# Reading a nanobody's interface with TsaE

The starting design is a nanobody (VHH) that sits against a helix and the neighbouring strands of TsaE, a tRNA threonylcarbamoyladenosine biosynthesis protein from Sulfurihydrogenibium. All structures and binding changes here come from computation, with nothing measured in the lab.

Target: MGRIIIKNLEELDKLTKEIAKNLKGNEIILLEGDLGAGKTTFTKYLLKNLGVDEDVTSPTFTVMNQYESPNFDIYHIDMYRVNDIDISDLIGNGLIIIEWPKIEIRCDDCKVIKIKIEPLEDDSRIFEINQ

Starting binder: EVQLQASGGGLVQAGGSLRLSCAASRSASGILEMGWYRQAPGKQRELVASISLLGIKKYPDSVKGRFAISRDNAENTVYLQMNSLKPEDTAVYYCNTETVSSLEFWGQGTQVTVSS

In silico complex, binder last:
Amino acid sequence: MGRIIIKNLEELDKLTKEIAKNLKGNEIILLEGDLGAGKTTFTKYLLKNLGVDEDVTSPTFTVMNQYESPNFDIYHIDMYRVNDIDISDLIGNGLIIIEWPKIEIRCDDCKVIKIKIEPLEDDSRIFEINQ
Amino acid sequence: EVQLQASGGGLVQAGGSLRLSCAASRSASGILEMGWYRQAPGKQRELVASISLLGIKKYPDSVKGRFAISRDNAENTVYLQMNSLKPEDTAVYYCNTETVSSLEFWGQGTQVTVSS
Repeated sequence: MGRIIIKNLEELDKLTKEIAKNLKGNEIILLEGDLGAGKTTFTKYLLKNLGVDEDVTSPTFTVMNQYESPNFDIYHIDMYRVNDIDISDLIGNGLIIIEWPKIEIRCDDCKVIKIKIEPLEDDSRIFEINQ
Repeated sequence: EVQLQASGGGLVQAGGSLRLSCAASRSASGILEMGWYRQAPGKQRELVASISLLGIKKYPDSVKGRFAISRDNAENTVYLQMNSLKPEDTAVYYCNTETVSSLEFWGQGTQVTVSS
């Protein structure tokens, strides 16, 4: 699996472009990292590179925000304030991005991508990407 | 600065196999894509295989089904398994990397010679 150091937003843009071009709209992305690690910033850049035209905001209070891209729907979920959420109707019907995942995801015909973001002493981040 | 060390070339008869390897320096941390290119005398350098950080592989039709690329991210190493070799595969093979900073680095090249 992939481990890469991202030093600035330009490099984040390049990483998220690479991820975006390989998404088909049936994946579940689990974003792990402490508060301030960059989960929402990663999501903003990824959605921009998927063609989302609207402002991407944190769903910490709404629990879920929905976006349209040219190719598929996108569901951005934040489980910081909740311990459970029913996403069974969403699986296979769009890209699902979960910050602070607290549930175990099992599905027979979808792809789960785990992304762990770890800050370094400078402004850099380590991204660990497992599929 | 990424330094690339390629190995595994040589002389082989048609129908044979070779495995190339290319290790990137251990300090390299921003490698997004690794790949192999080849250049025969008098020809332009052409892509042979590439593999992304996510494991997405690309091959031109000329080698598809015969060559297989793989990547060991823990060792920053890329491999090219070349099977069913033909005289037309004779070339210098170069490994390369592209970083998240959009910089490319190239290895020295290793000669592959396929005799009929």

Numbering runs sequentially along each chain, without an antibody scheme. The binder's CDR1 meets the target's strand at I5, CDR2 reaches G2, I4, I19 and I129, and CDR3 touches I4, I6, E11 and K14. Each variant is compared with the parent, the best design so far.

## 1. S29->F and L54->E

Q: In CDR1, S29 pairs backbones with target I5. In CDR2, L54 rests on target I19 and I129. Do S29->F and L54->E compromise predicted binding?

A: Yes, and the model cannot place the variant reliably. Glutamate probably suits that hydrophobic patch poorly, though the bulky phenylalanine may also matter.

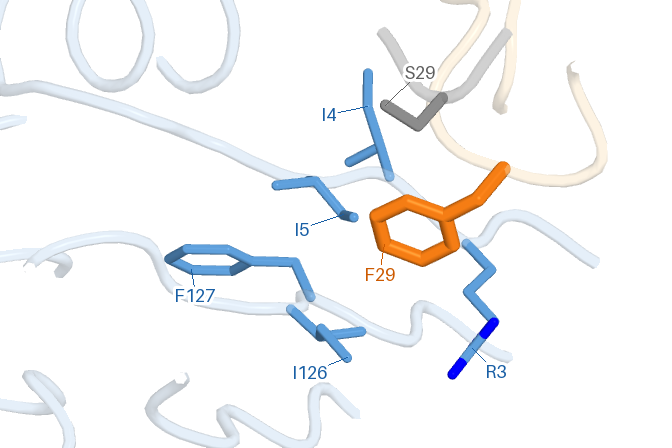
S29->F near target R3, I4 and I5, with the old side chain gray, the new one orange and target residues blue. Only one of the repeated predictions is pictured each time, with dashes for its possible hydrogen bonds; the description keeps to bonds found in a majority of the models.

## 2. I31->Y and L32->H

Q: In CDR1, I31 grazes target I4, and L32 lies against target K14. Is the binder predicted to be weaker or stronger with I31->Y and L32->H?

A: Weaker, with no dependable pose. Both substitutions introduce polar rings, which may fit badly here, but their effects cannot be separated.

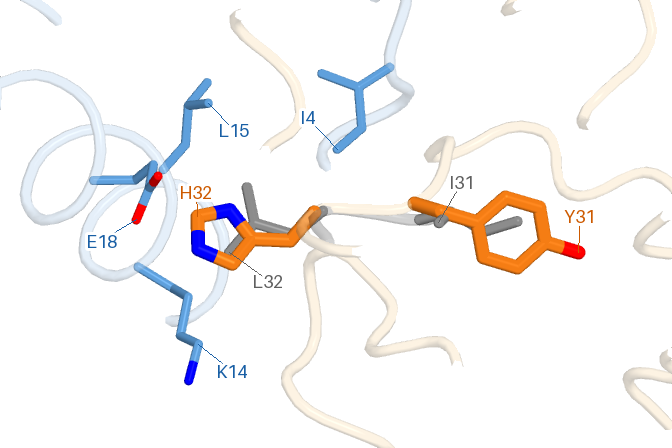
I31->Y and L32->H near target I4, K14, L15 and E18.

## 3. S29->L

Q: S29 touches and hydrogen-bonds to target I5. Does S29->L leave predicted binding better or worse than the parent's?

A: Neither; it looks about equal. Leucine keeps both interactions, plausibly because backbone pairing needs no particular side chain, while binder L54 loses touch with target I129. The parent stays.

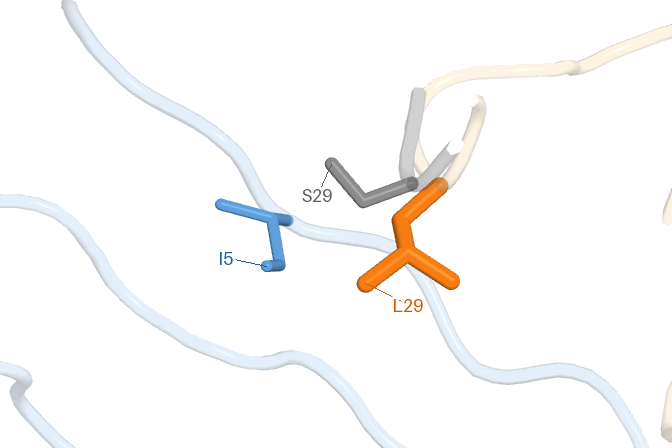
S29->L beside target I5.

## 4. S102->I

Q: In CDR3, S102 hydrogen-bonds to target K14. Would S102->I tighten or loosen the modelled grip?

A: Loosen it. No clear pose emerges, but isoleucine has no hydroxyl to accept a bond from lysine, which likely contributes.

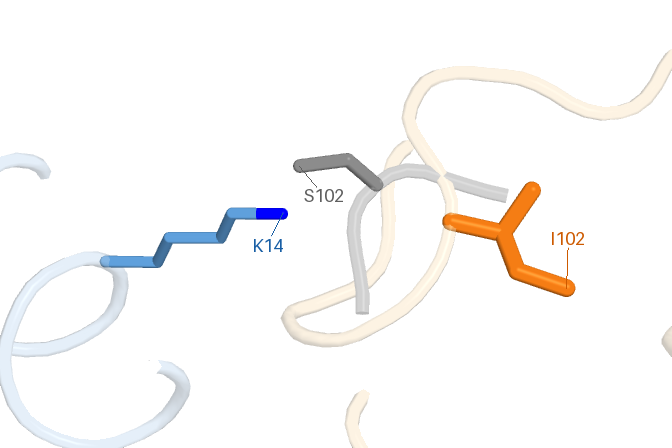
S102->I beside target K14.

## 5. I31->Y and S102->E

Q: I31 brushes target I4, and S102 bonds to target K14. Is binding expected to suffer with I31->Y and S102->E?

A: Yes, and the placement is uncertain. Glutamate near lysine sounds attractive, but any benefit is outweighed, perhaps by its length or by the tyrosine.

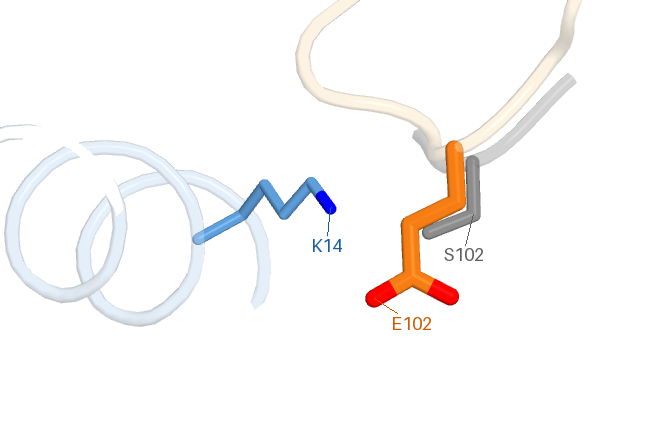
S102->E beside target K14.

## 6. I56->R

Q: In CDR2, I56 only just reaches target N22. Weaker or stronger in the model: the binder with I56->R?

A: Much stronger, and this becomes the parent. R56 forms a salt bridge with target E18 and lies against target K21. Binder S52 gains a hydrogen bond to E18, and both S52 and L54 now press against it. This cluster apparently outweighs the repulsion between arginine and K21.

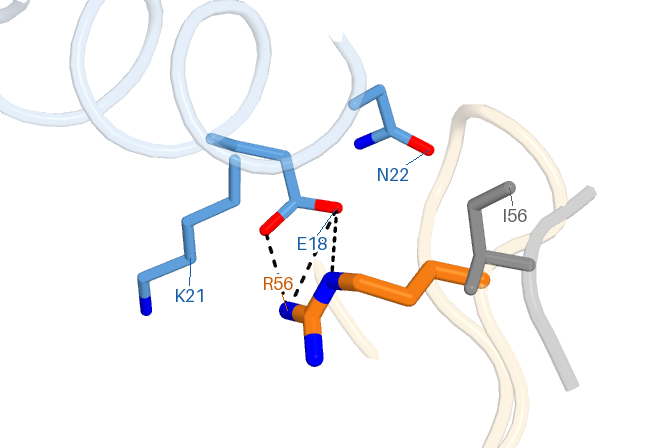
I56->R with target E18, K21 and N22.

## 7. S52->E and L53->D

Q: In CDR2, S52 bonds to target E18, and L53 covers target G2 and I4. With S52->E and L53->D, does computed binding get better or worse?

A: Far worse, without a trustworthy pose. Either could explain it: glutamate would face another acid, and aspartate would put charge on a nonpolar surface.

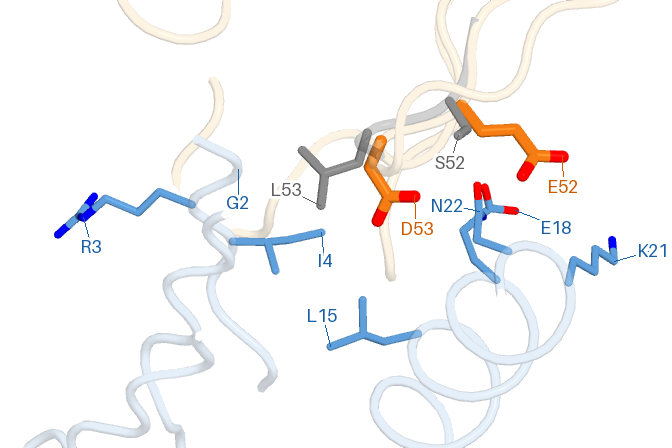
S52->E and L53->D near target G2, I4 and E18.

## 8. R56->S and S102->G

Q: R56 pairs with target E18, and S102 with target K14. Are R56->S and S102->G predicted to tighten or loosen the hold?

A: Loosen it greatly. S56 bonds to target N22 and binder L32 gains target L15, but the salt bridge disappears, along with the packing of binder S52 and L54 against E18. G102 hardly reaches K14. Losing polar partners on both loops probably adds up.

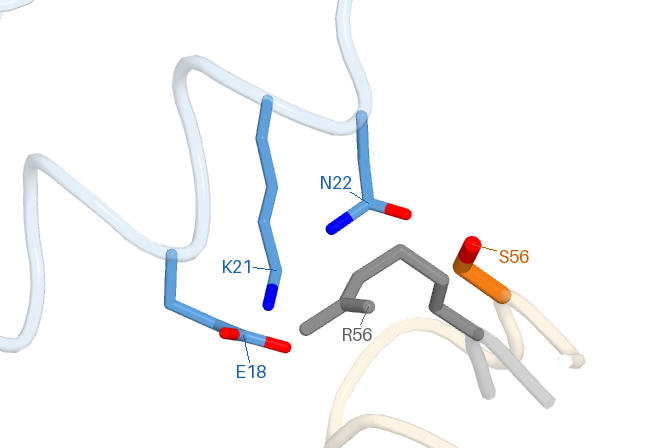
R56->S with target E18, K21 and N22.

## 9. S102->Q

Q: S102 offers its hydroxyl to target K14. Does S102->Q compromise modelled binding?

A: Yes. Glutamine still bonds to K14 and also leans on it, but binder E98 loses its salt bridge to that lysine. The longer side chain seems to gain contact at a neighbour's expense.

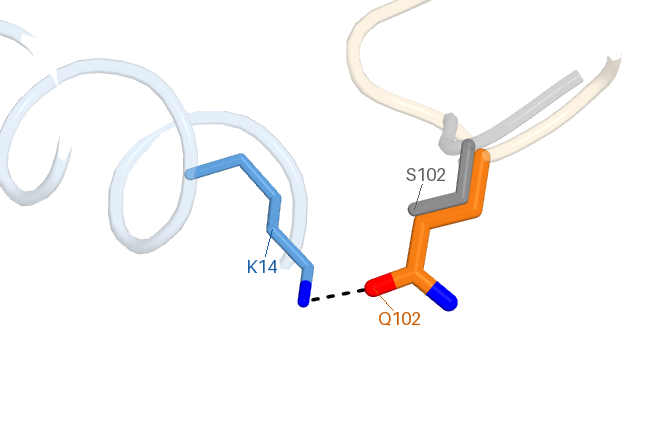
S102->Q beside target K14.

## 10. I31->F and L53->I

Q: I31 skims target I4, while L53 sits on target G2 and I4. Should we expect weaker or stronger binding from I31->F and L53->I?

A: Stronger, by prediction, and both are carried forward. I53 covers the same residues, and F31 makes no lasting target contact. However, binder G30 now pairs backbones with target R3, and binder S29 gains a hydrogen bond to the backbone of target I5. CDR1 may be better seated, though neither substitution can take sole credit.

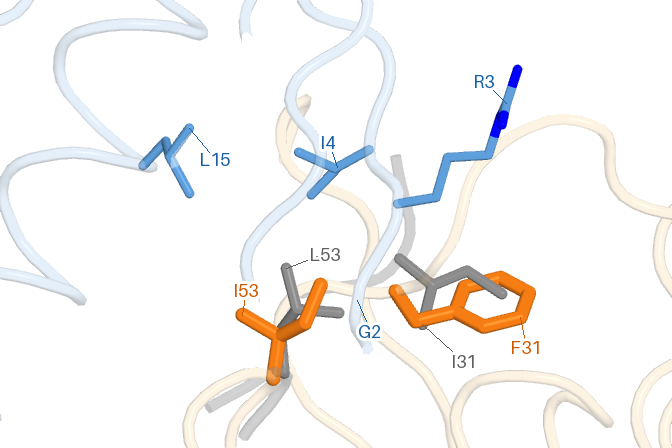
I31->F and L53->I near target G2, R3, I4 and L15.

## 11. S29->L

Q: In this parent, S29 touches target I5 and bonds to its backbone. Does S29->L leave the binder better or worse off in the prediction?

A: Far worse, with no settled pose. The same substitution was neutral earlier. Serine's hydroxyl now appears to hold the strand, a job leucine cannot do, so tolerance depends on the surrounding design.

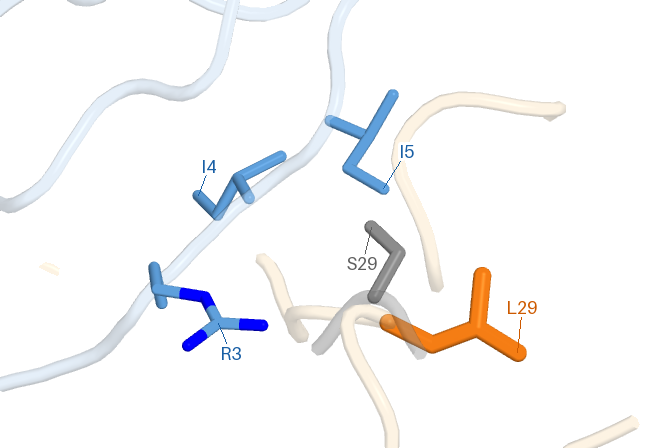
S29->L near target R3, I4 and I5.

## 12. I53->L and R56->I

Q: I53 lies on target G2 and I4, and R56 bridges to target E18. Would I53->L and R56->I tighten or loosen the computed grip?

A: Loosen it sharply, leaving the pose unresolved. This is the starting design plus F31, so that ring is not enough alone. Losing the salt bridge is a likely cause, though position 53 may contribute.

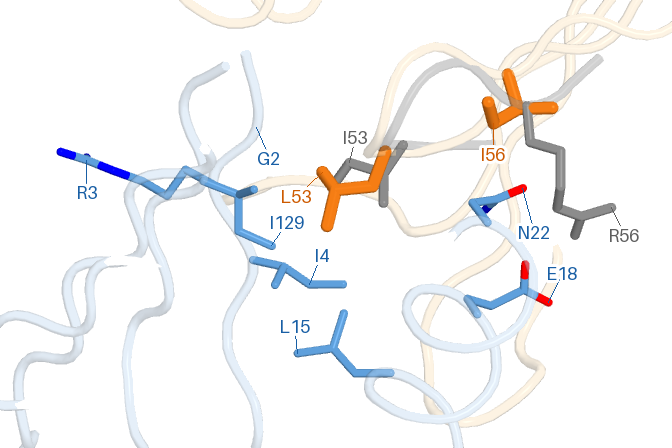
I53->L and R56->I near target G2, I4, E18 and N22.

## 13. L54->R and V100->I

Q: L54 now touches target I19, N22 and Q131. In CDR3, V100 nestles among target I4, I6, E11 and L15. Do L54->R and V100->I harm predicted binding?

A: Yes, severely, and no convincing pose is found. Arginine brings charge to a partly hydrophobic site, and isoleucine may overfill valine's space. Either could be responsible.

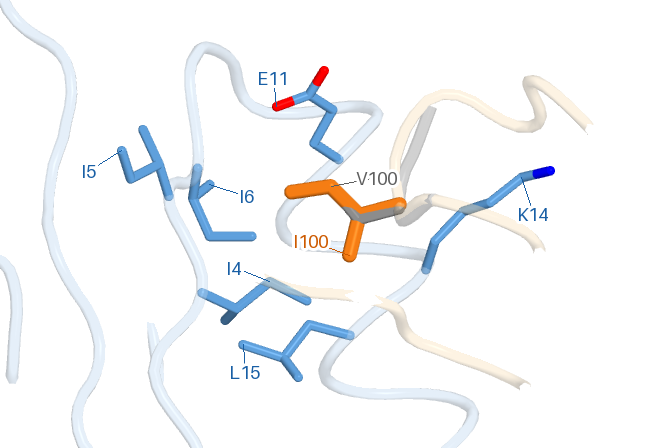
V100->I among target I4, I6, E11 and L15.

## 14. S29->G and G30->R

Q: S29 bonds to the backbone of target I5, and G30 to that of target R3. Is modelled binding weaker or stronger with S29->G and G30->R?

A: Weaker. G29 pairs backbones with I5, while R30 bonds to I5's backbone and forms a salt bridge with target E11. But R30 also lies against the positive target K7, and the bond to R3 is gone. The new bridge seemingly cannot repay those costs and the missing serine.

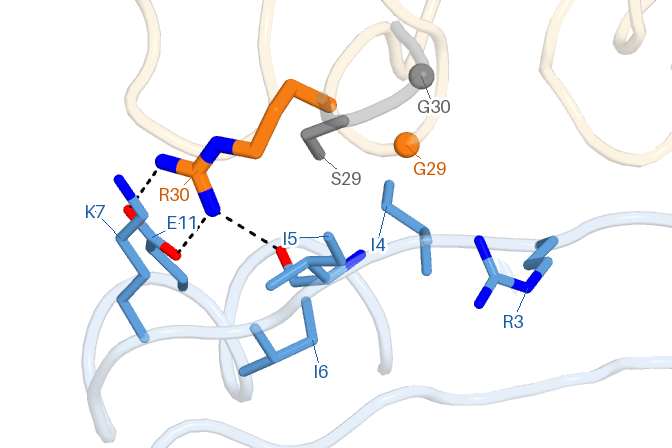
S29->G and G30->R near target R3, I5, K7 and E11.

## 15. L32->F and S52->T

Q: L32 now rests on target L15 and E18, and S52 bonds to E18. Is predicted binding better or worse after L32->F and S52->T?

A: Better, and the variant becomes the parent. F32 spans target I4, K14 and E18, while T52 keeps the hydrogen bond. Binder V100 gains contact with K14, framework N73 bonds to the backbone of target M1, and binder E33 no longer sits close to the like-charged E18. The ring plausibly fills the space between strand and helix, though threonine may help too.

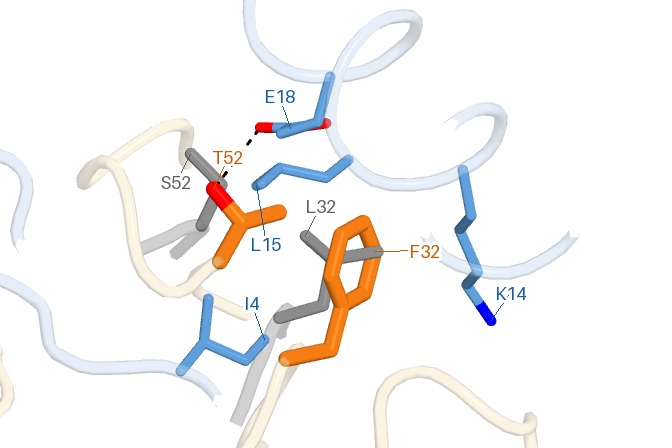
L32->F and S52->T with target I4, K14, L15 and E18.

## 16. L54->F and S102->K

Q: L54 contacts target E18, I19 and I129, and its backbone bonds to target Q131. S102 bonds to target K14. Would L54->F and S102->K tighten or loosen the predicted hold?

A: Loosen it considerably. F54 adds target L15 but loses the Q131 bond, and K102 scarcely meets K14. Binder E98 loses its salt bridge, N73 its bond to target M1, and V100 its contact with target I6. Extra bulk and charge repulsion may both disturb the fit.

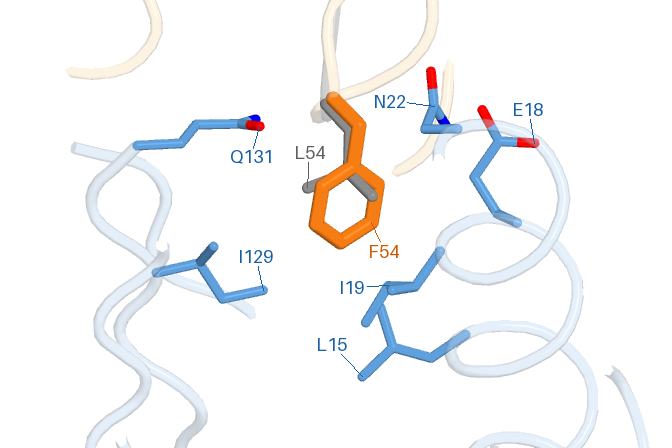
L54->F among target L15, E18, I19, I129 and Q131.

## What this target wants

The best design is variant 15, carrying I31->F, L32->F, S52->T, L53->I and I56->R. It is predicted to bind far better than the starting design, with a confidently modelled interface.

Final binder: EVQLQASGGGLVQAGGSLRLSCAASRSASGFFEMGWYRQAPGKQRELVASITILGRKKYPDSVKGRFAISRDNAENTVYLQMNSLKPEDTAVYYCNTETVSSLEFWGQGTQVTVSS

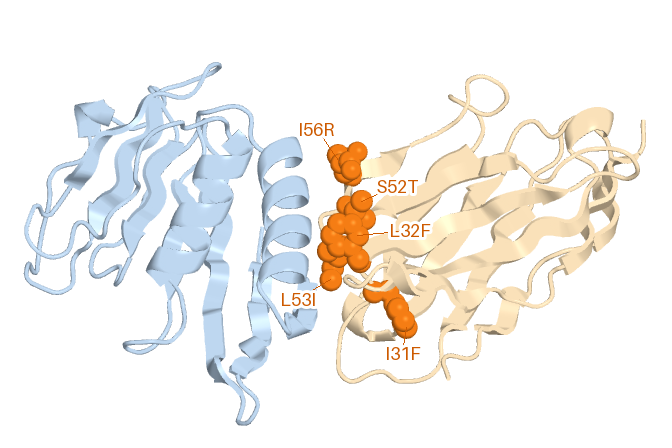
The whole final complex, with the target pale blue, the binder pale orange and side chains that differ from the start as orange spheres.

The predictions favor polar partners for the target's charged helix. Target E18 suits arginine at binder position 56, the clearest single gain, and a small hydroxyl side chain at 52. Target K14 suits E98 together with serine at 102.

Along the target's strand, they favor binder S29 and G30, which bond to the backbone at I5 and R3. Nonpolar side chains complete the fit: binder F32, I53 and V100 around target I4, and binder L54 against target I19 and I129. Binder F31 is retained without a steady contact.

The predictions argue against replacing binder R56 or S102, or S29 once it grips the strand. Charges at 53 or 54, an acid at 52, tyrosine at 31 and more bulk at 54 or 100 also look unpromising, although each was tried only alongside another substitution. A new contact seems to help most when the existing hydrogen bonds and salt bridges survive.